Biochemist: A methionine on a strand of the small ribosomal subunit protein bS6, from Erysipelotrichaceae, marks our site, with aromatic residues and arginines around it.

The target: MNKYELMYIVNVNLDDAETAETIERMHAILTDNGATIDKVDEWGLREFAYEINFQKQGYYVVTTFTSGPEAVSEFRRLARINKRLVRHMIVRLDREN

The starting 82-residue minibinder: PSLAEEMEEQMQRVERVIERGEEVGERFGLDEVHRINRRMMRILIAVLLLPGSEERKRREFEALKRELTRLADRVEEILAEQ

Structure prediction before any mutation:
Amino acid sequence: MNKYELMYIVNVNLDDAETAETIERMHAILTDNGATIDKVDEWGLREFAYEINFQKQGYYVVTTFTSGPEAVSEFRRLARINKRLVRHMIVRLDREN
Amino acid sequence: PSLAEEMEEQMQRVERVIERGEEVGERFGLDEVHRINRRMMRILIAVLLLPGSEERKRREFEALKRELTRLADRVEEILAEQ
Repeated sequence: MNKYELMYIVNVNLDDAETAETIERMHAILTDNGATIDKVDEWGLREFAYEINFQKQGYYVVTTFTSGPEAVSEFRRLARINKRLVRHMIVRLDREN
Repeated sequence: PSLAEEMEEQMQRVERVIERGEEVGERFGLDEVHRINRRMMRILIAVLLLPGSEERKRREFEALKRELTRLADRVEEILAEQ
């Protein structure tokens, strides 16, 4: 089991309900695959320093979770094909050993 | 490509280096690769959200890119010995 930090950016072309649904669904991928969510930090709408794909804003979520490798792999697989996400990144945090 | 796009490319490269390092096992220092990945994520967040000194951000990115290249070369050297 390792601790991870996930950052993802939700497309702002969605309404509030679609954004909330997307956030719930992305976190469910983690928990359905054995992860424990340690912290969710919704940074909300943020302007990019420059345009990404003709967009100037995104909705940022930073989630810390603890899991084995299966949750990370499944999250990456599904996030890659999710048109509602602009970006996602997962990093492993320090190990206890 | 923008600095952000270059950094995302290098983070994908990190994932490949991690996979190759897992094949090697303890002969390869995966903890350093994870440290580079965490630092790259922090710089990417700064690039996306904080206007300002792009020169400093690029300098730090180029240093991390050089470290990653050295580790990528090292893991392949170890694997070639197999």

How do they meet?

Structural biologist: Every structure and binding change here comes from a computer model, with nothing measured at the bench. That methionine, target M89, touches binder M11 on helix 1, and M41 and L44 on helix 2. Binder E8, E15 and D31 form salt bridges with target R87, R76 and R92, respectively. This design is the current lead.

Biochemist: What happens with M11I and L49Q?

Structural biologist: Predicted affinity falls. In the current lead, M11 touches target M89, and L49 rests on target W43 and Y60. The mutant cannot be placed reliably, so its contacts offer no explanation.

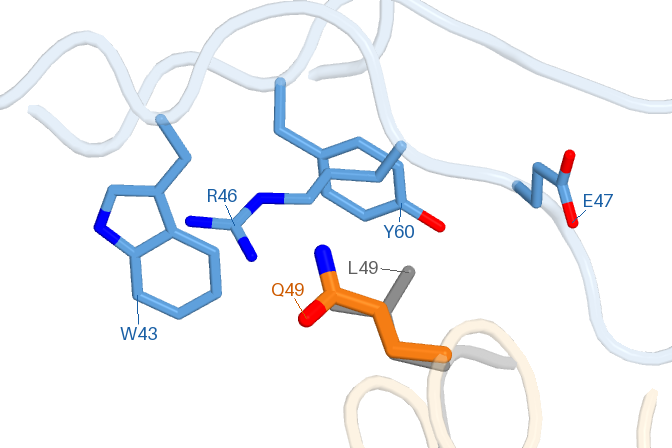
Binder L49Q, with the old side chain gray and the new one orange, beside target W43, R46 and Y60 in blue. Here and below, any dashes link polar atoms that lie close in one sampled model; only those that persist from model to model count as bonds in the text.

Biochemist: And M11I with M41K and L44A?

Structural biologist: That mutant underperforms in silico, with no dependable pose. All three positions originally touch target M89. Lysine may be costly where M41 lies against the target's nonpolar M7, M89 and V91, even with target E5 nearby.

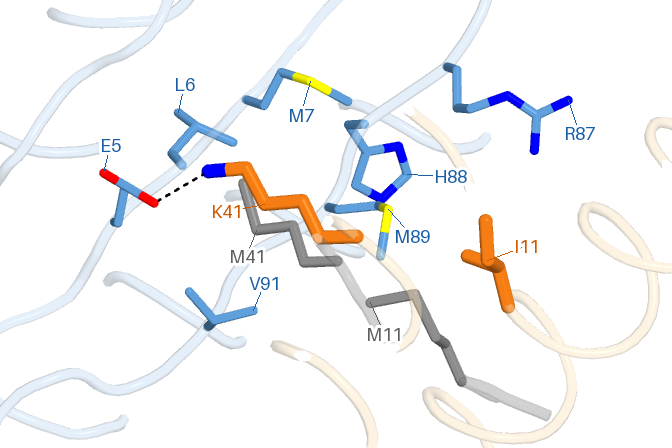
Binder M41K and M11I near target E5, M7, M89 and V91.

Biochemist: How about A4V, R38W and V47Y?

Structural biologist: Predicted affinity falls sharply. Binder R38 hydrogen-bonds to the backbone of target R92 and pairs with target D94, a salt bridge tryptophan cannot make. The other mutations add bulk beside target Y50, but the resulting arrangement is uncertain.

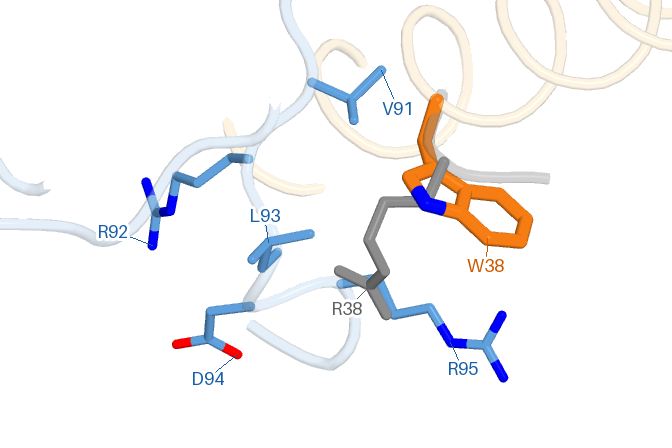
Binder R38W beside target V91, R92, L93 and D94.

Biochemist: What do A4V, E15W and H34E do?

Structural biologist: They are predicted to diminish binding. No clear pose emerges, but charge may matter: E15W removes the acid paired with target R76. H34E also replaces a ring that lies against target R92 and hydrogen-bonds to it.

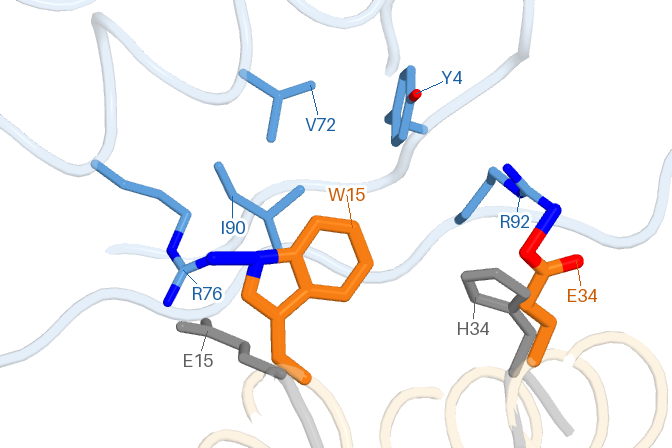
Binder E15W and H34E with target Y4, R76 and R92.

Biochemist: And A4L, E15I and R42N?

Structural biologist: This mutant is much less likely to bind, by the model, and its placement is unresolved. Binder E15 and R42 lose the charges that pair with target R76 and E5, plausibly loosening both helices.

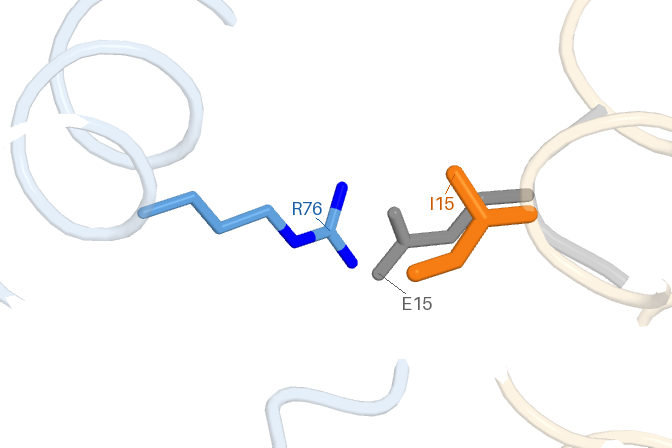
Binder E15I near target R76, overlaid on the earlier design's pose.

Biochemist: What about M41F, R42Y and L48Q?

Structural biologist: The set is predicted to be deleterious. A rigid ring may fit poorly where flexible M41 meets target M89, and tyrosine cannot keep the salt bridge to target E5. Binder L48 bonds to target A49 backbone to backbone; without a trustworthy pose, that bond's fate is unknown.

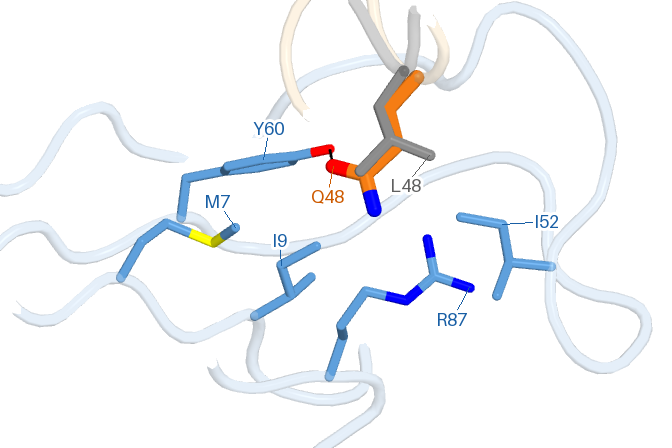
Binder L48Q among target M7, I9, I52 and Y60.

Biochemist: How do L3I, E8D and N37D fare?

Structural biologist: They underperform badly in silico, leaving the complex ill-defined. The shorter D8 may struggle to reach target R87, while N37D puts a charge where the binder touches target V91. Binder L3 has no lasting contact to lose.

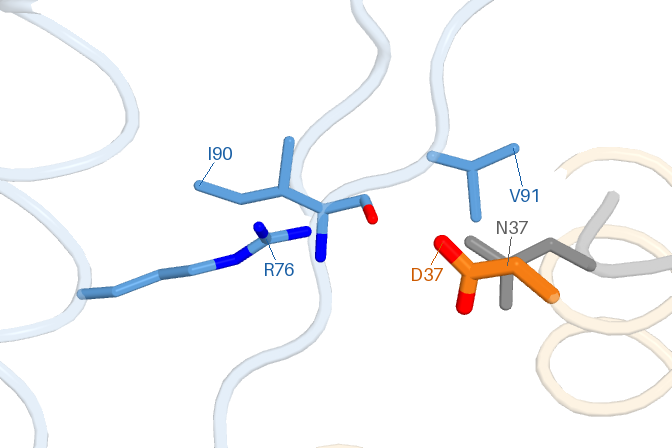
Binder N37D near target R76, I90 and V91.

Biochemist: Suppose the mutations are L44A, L48V and L49F?

Structural biologist: Predicted affinity falls steeply. These leucines meet target M89, A49 and the W43/Y60 pair, respectively. Reshaping them together may spoil the fit of helix 2, though there is no reliable structure to show it.

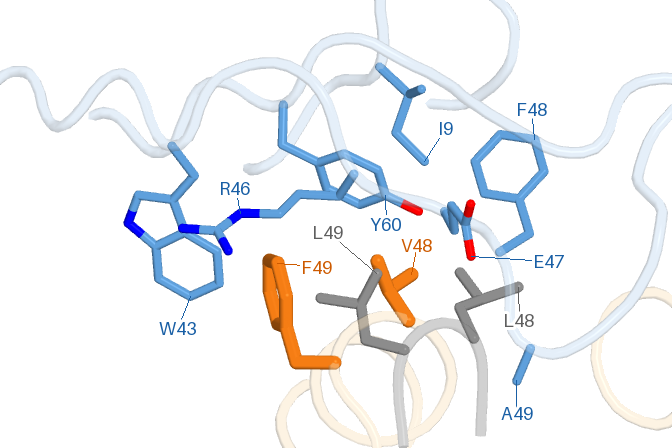
Binder L49F and L48V beside target W43, A49 and Y60.

Biochemist: And A4M, E8R and L48M?

Structural biologist: Binding becomes less likely, by the model. The new contacts are uncertain, but E8R turns the partner of target R87 into a like charge. The methionines, at positions facing target Y50 and A49, could also contribute.

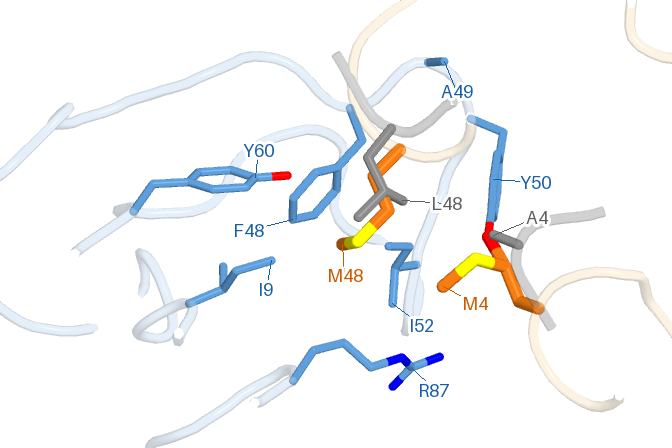
Binder L48M and A4M near target A49, Y50 and I52.

Biochemist: What comes of E8N, E15D and R42N?

Structural biologist: They are predicted to diminish binding greatly, and no convincing pose remains. The partners of target R87 and E5 become neutral and the partner of target R76 shortens, suggesting that both charge and reach may matter.

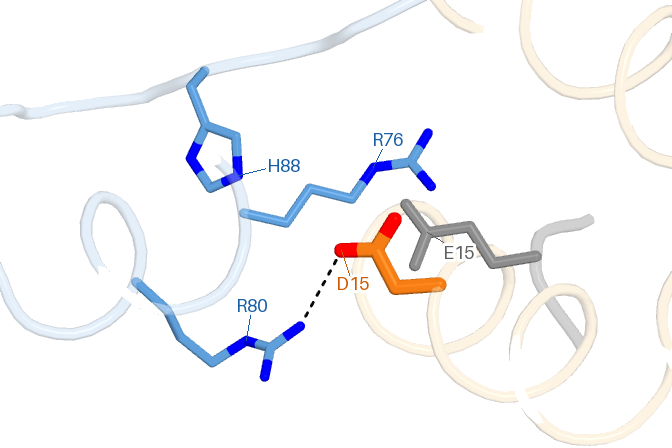
Binder E15D with target R76, R80 and H88.

Biochemist: How about I45H with L48Y?

Structural biologist: The pair underperforms in silico. Histidine may be too polar where I45 meets target M7, and tyrosine may be too bulky near target A49. Both are inferences, since the mutant's position is unsettled.

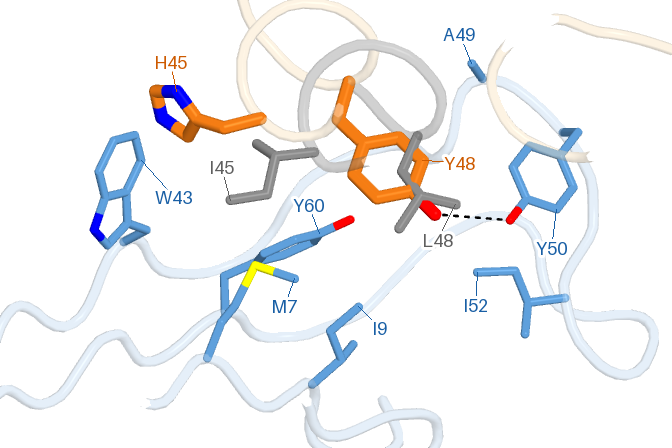
Binder L48Y and I45H among target M7, W43, A49 and Y60.

Biochemist: And E8V, R42F and L44A?

Structural biologist: That combination is predicted to be strongly deleterious. Nonpolar side chains cannot preserve the salt bridges to target R87 and E5, and alanine offers less surface to target M89. The model finds no firm pose, and the effects cannot be separated.

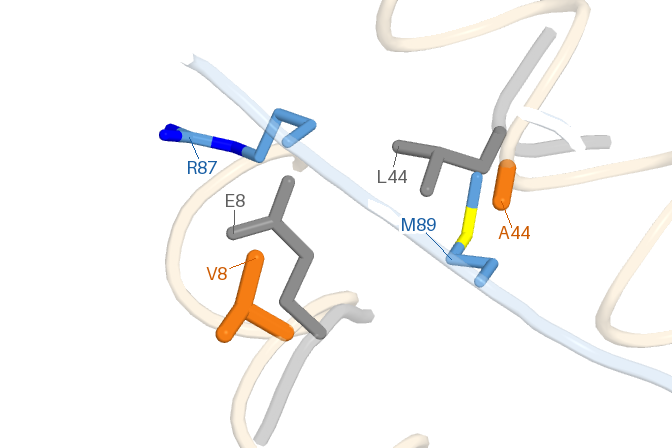
Binder E8V and L44A near target R87 and M89, superimposed on the earlier design's pose.

Biochemist: What do G25A and E54R do?

Structural biologist: Predicted affinity rises sharply, and this mutant becomes the current lead. Neither position holds a steady target contact before or after, yet the binder shifts. Its M7 now touches target A49 and Y50, and its E8 hydrogen-bonds to that tyrosine. Binder E8, M11 and E15 stop packing against target R87, M89 and R76, respectively.

Alanine favors a helix more than glycine does, so it may steady helix 1, while E54R reverses a charge on helix 3. Either could act indirectly; neither is tested alone.

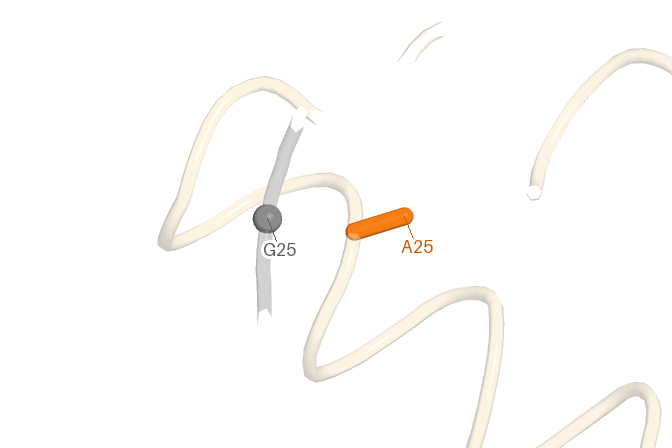
Binder G25A, with the old binder laid onto the new pose and no target residue close enough to draw.

Biochemist: On that background, what about A4E, L44A and L49Q?

Structural biologist: They are predicted to boost binding, and all three join the current lead. Binder E4 still touches target Y50, and A44 still meets target M89. L49 lies against target R46 and Y60 in the shifted pose, whereas Q49 keeps only Y60. These contacts do not explain the gain. L44A and L49Q also appear in earlier losing mutants, so their effects may depend on the pose or on accompanying mutations.

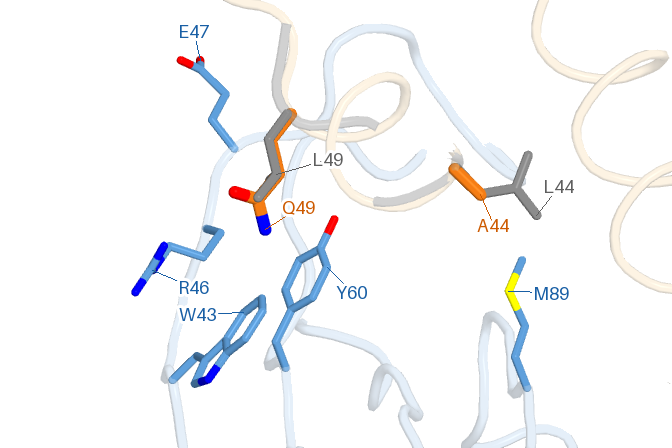
Binder L49Q and L44A with target R46, Y60 and M89.

Biochemist: How do E8Y, D31N and I45V fare?

Structural biologist: The mutant is far less likely to bind, by the model, which cannot position it with confidence. It gives up the acids paired with target R87 and R92, including the carboxylate bonded to target Y50. Valine also shortens the side chain touching target M7 and W43. Any of these could contribute.

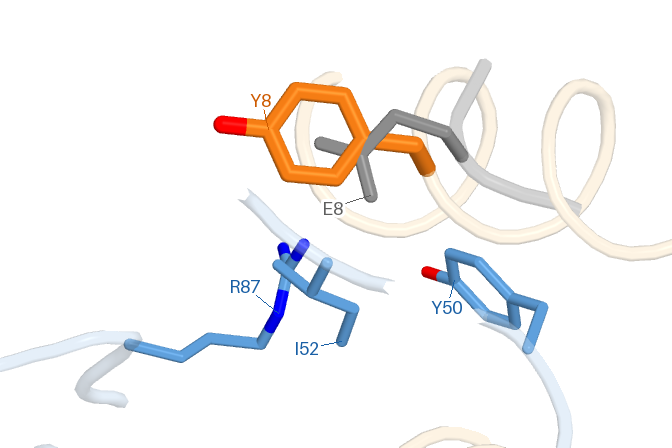
Binder E8Y near target Y50, I52 and R87, overlaid on the earlier design's pose.

Biochemist: And E19R, E26D and L48F?

Structural biologist: Predicted affinity falls. E19R replaces a salt bridge to target R80 with a nearby like charge. Binder D26 keeps its salt bridge to target R92 but loses the packing of E26 and its hydrogen bonds to target N2 and Y4, probably through shorter reach. Binder F48 retains the backbone bond to target A49 while trading target Y50 for M7, R87 and M89, and binder N37 picks up target V91. The added packing apparently fails to compensate.

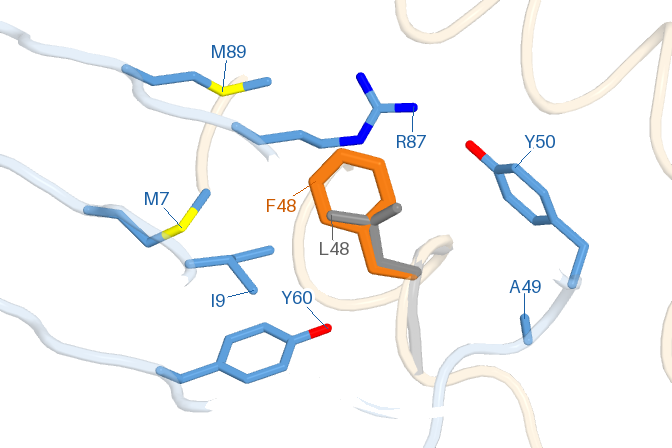
Binder L48F among target M7, A49, Y50, R87 and M89.

Biochemist: What about L48F with L50K?

Structural biologist: It underperforms the current lead by a wide margin in silico. Binder F48 touches target I9, Y50, I52, Y60 and R87, but its backbone bond to target A49 disappears. Binder K57 also loses its hydrogen bond and packing there, and K50 has no stable contact where L50 grazed that alanine. Binder Q49 moves from target Y60 to W43, while binder I18 and F61 gain target M89 and A49, respectively. The lost hydrogen bonds may outweigh the new packing, though neither mutation can be blamed alone.

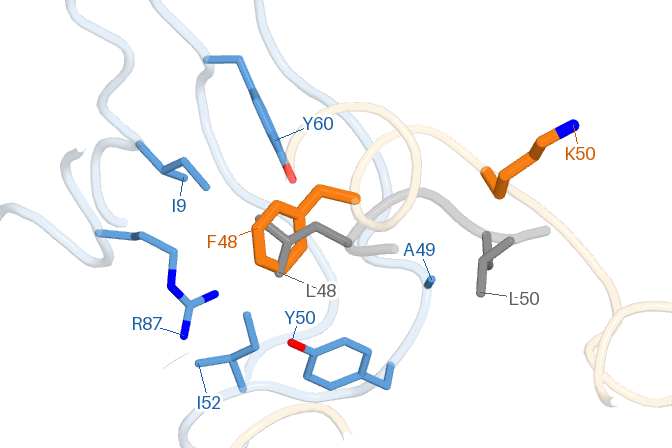
Binder L48F and L50K near target I9, A49, Y50 and Y60.

Biochemist: Which design comes out best overall?

Structural biologist: The one carrying A4E, G25A, L44A, L49Q and E54R. Its modelled interface is confident, and it far outperforms the start in silico.

Its sequence: PSLEEEMEEQMQRVERVIERGEEVAERFGLDEVHRINRRMMRIAIAVLQLPGSRERKRREFEALKRELTRLADRVEEILAEQ

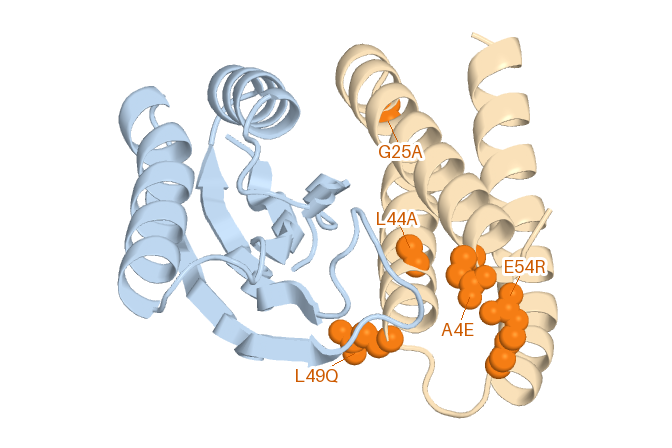
The whole final complex, with the target pale blue, the binder pale orange and side chains that differ from the start as orange spheres.

Biochemist: So what does this target want from a binder?

Structural biologist: The predictions favor a nonpolar center edged with acids. Binder M41, A44 and I45 together cover target M7, W43, M89 and V91, with binder R38 against target V91 and L93. Among the acids, binder E8 and E15 pair with target R87, E19 with target R80, and E26 and D31 with target R92. Glutamate's length seems useful at 8 and 26, which also hydrogen-bond to target tyrosines.

At the target's A49/Y50 loop, the favored arrangement has binder E4, M7 and L48 against the ring, with L48 and K57 hydrogen-bonding to the backbone. Binder A25 and R54 are favored as a pair, despite making no steady contact.

Because every mutant combines mutations, rules for single positions remain tentative. Still, the predictions argue against neutralizing, shortening or reversing the acids facing the arginines, putting polar residues at 41 or 45, and replacing L48, even when a larger side chain touches more of the target.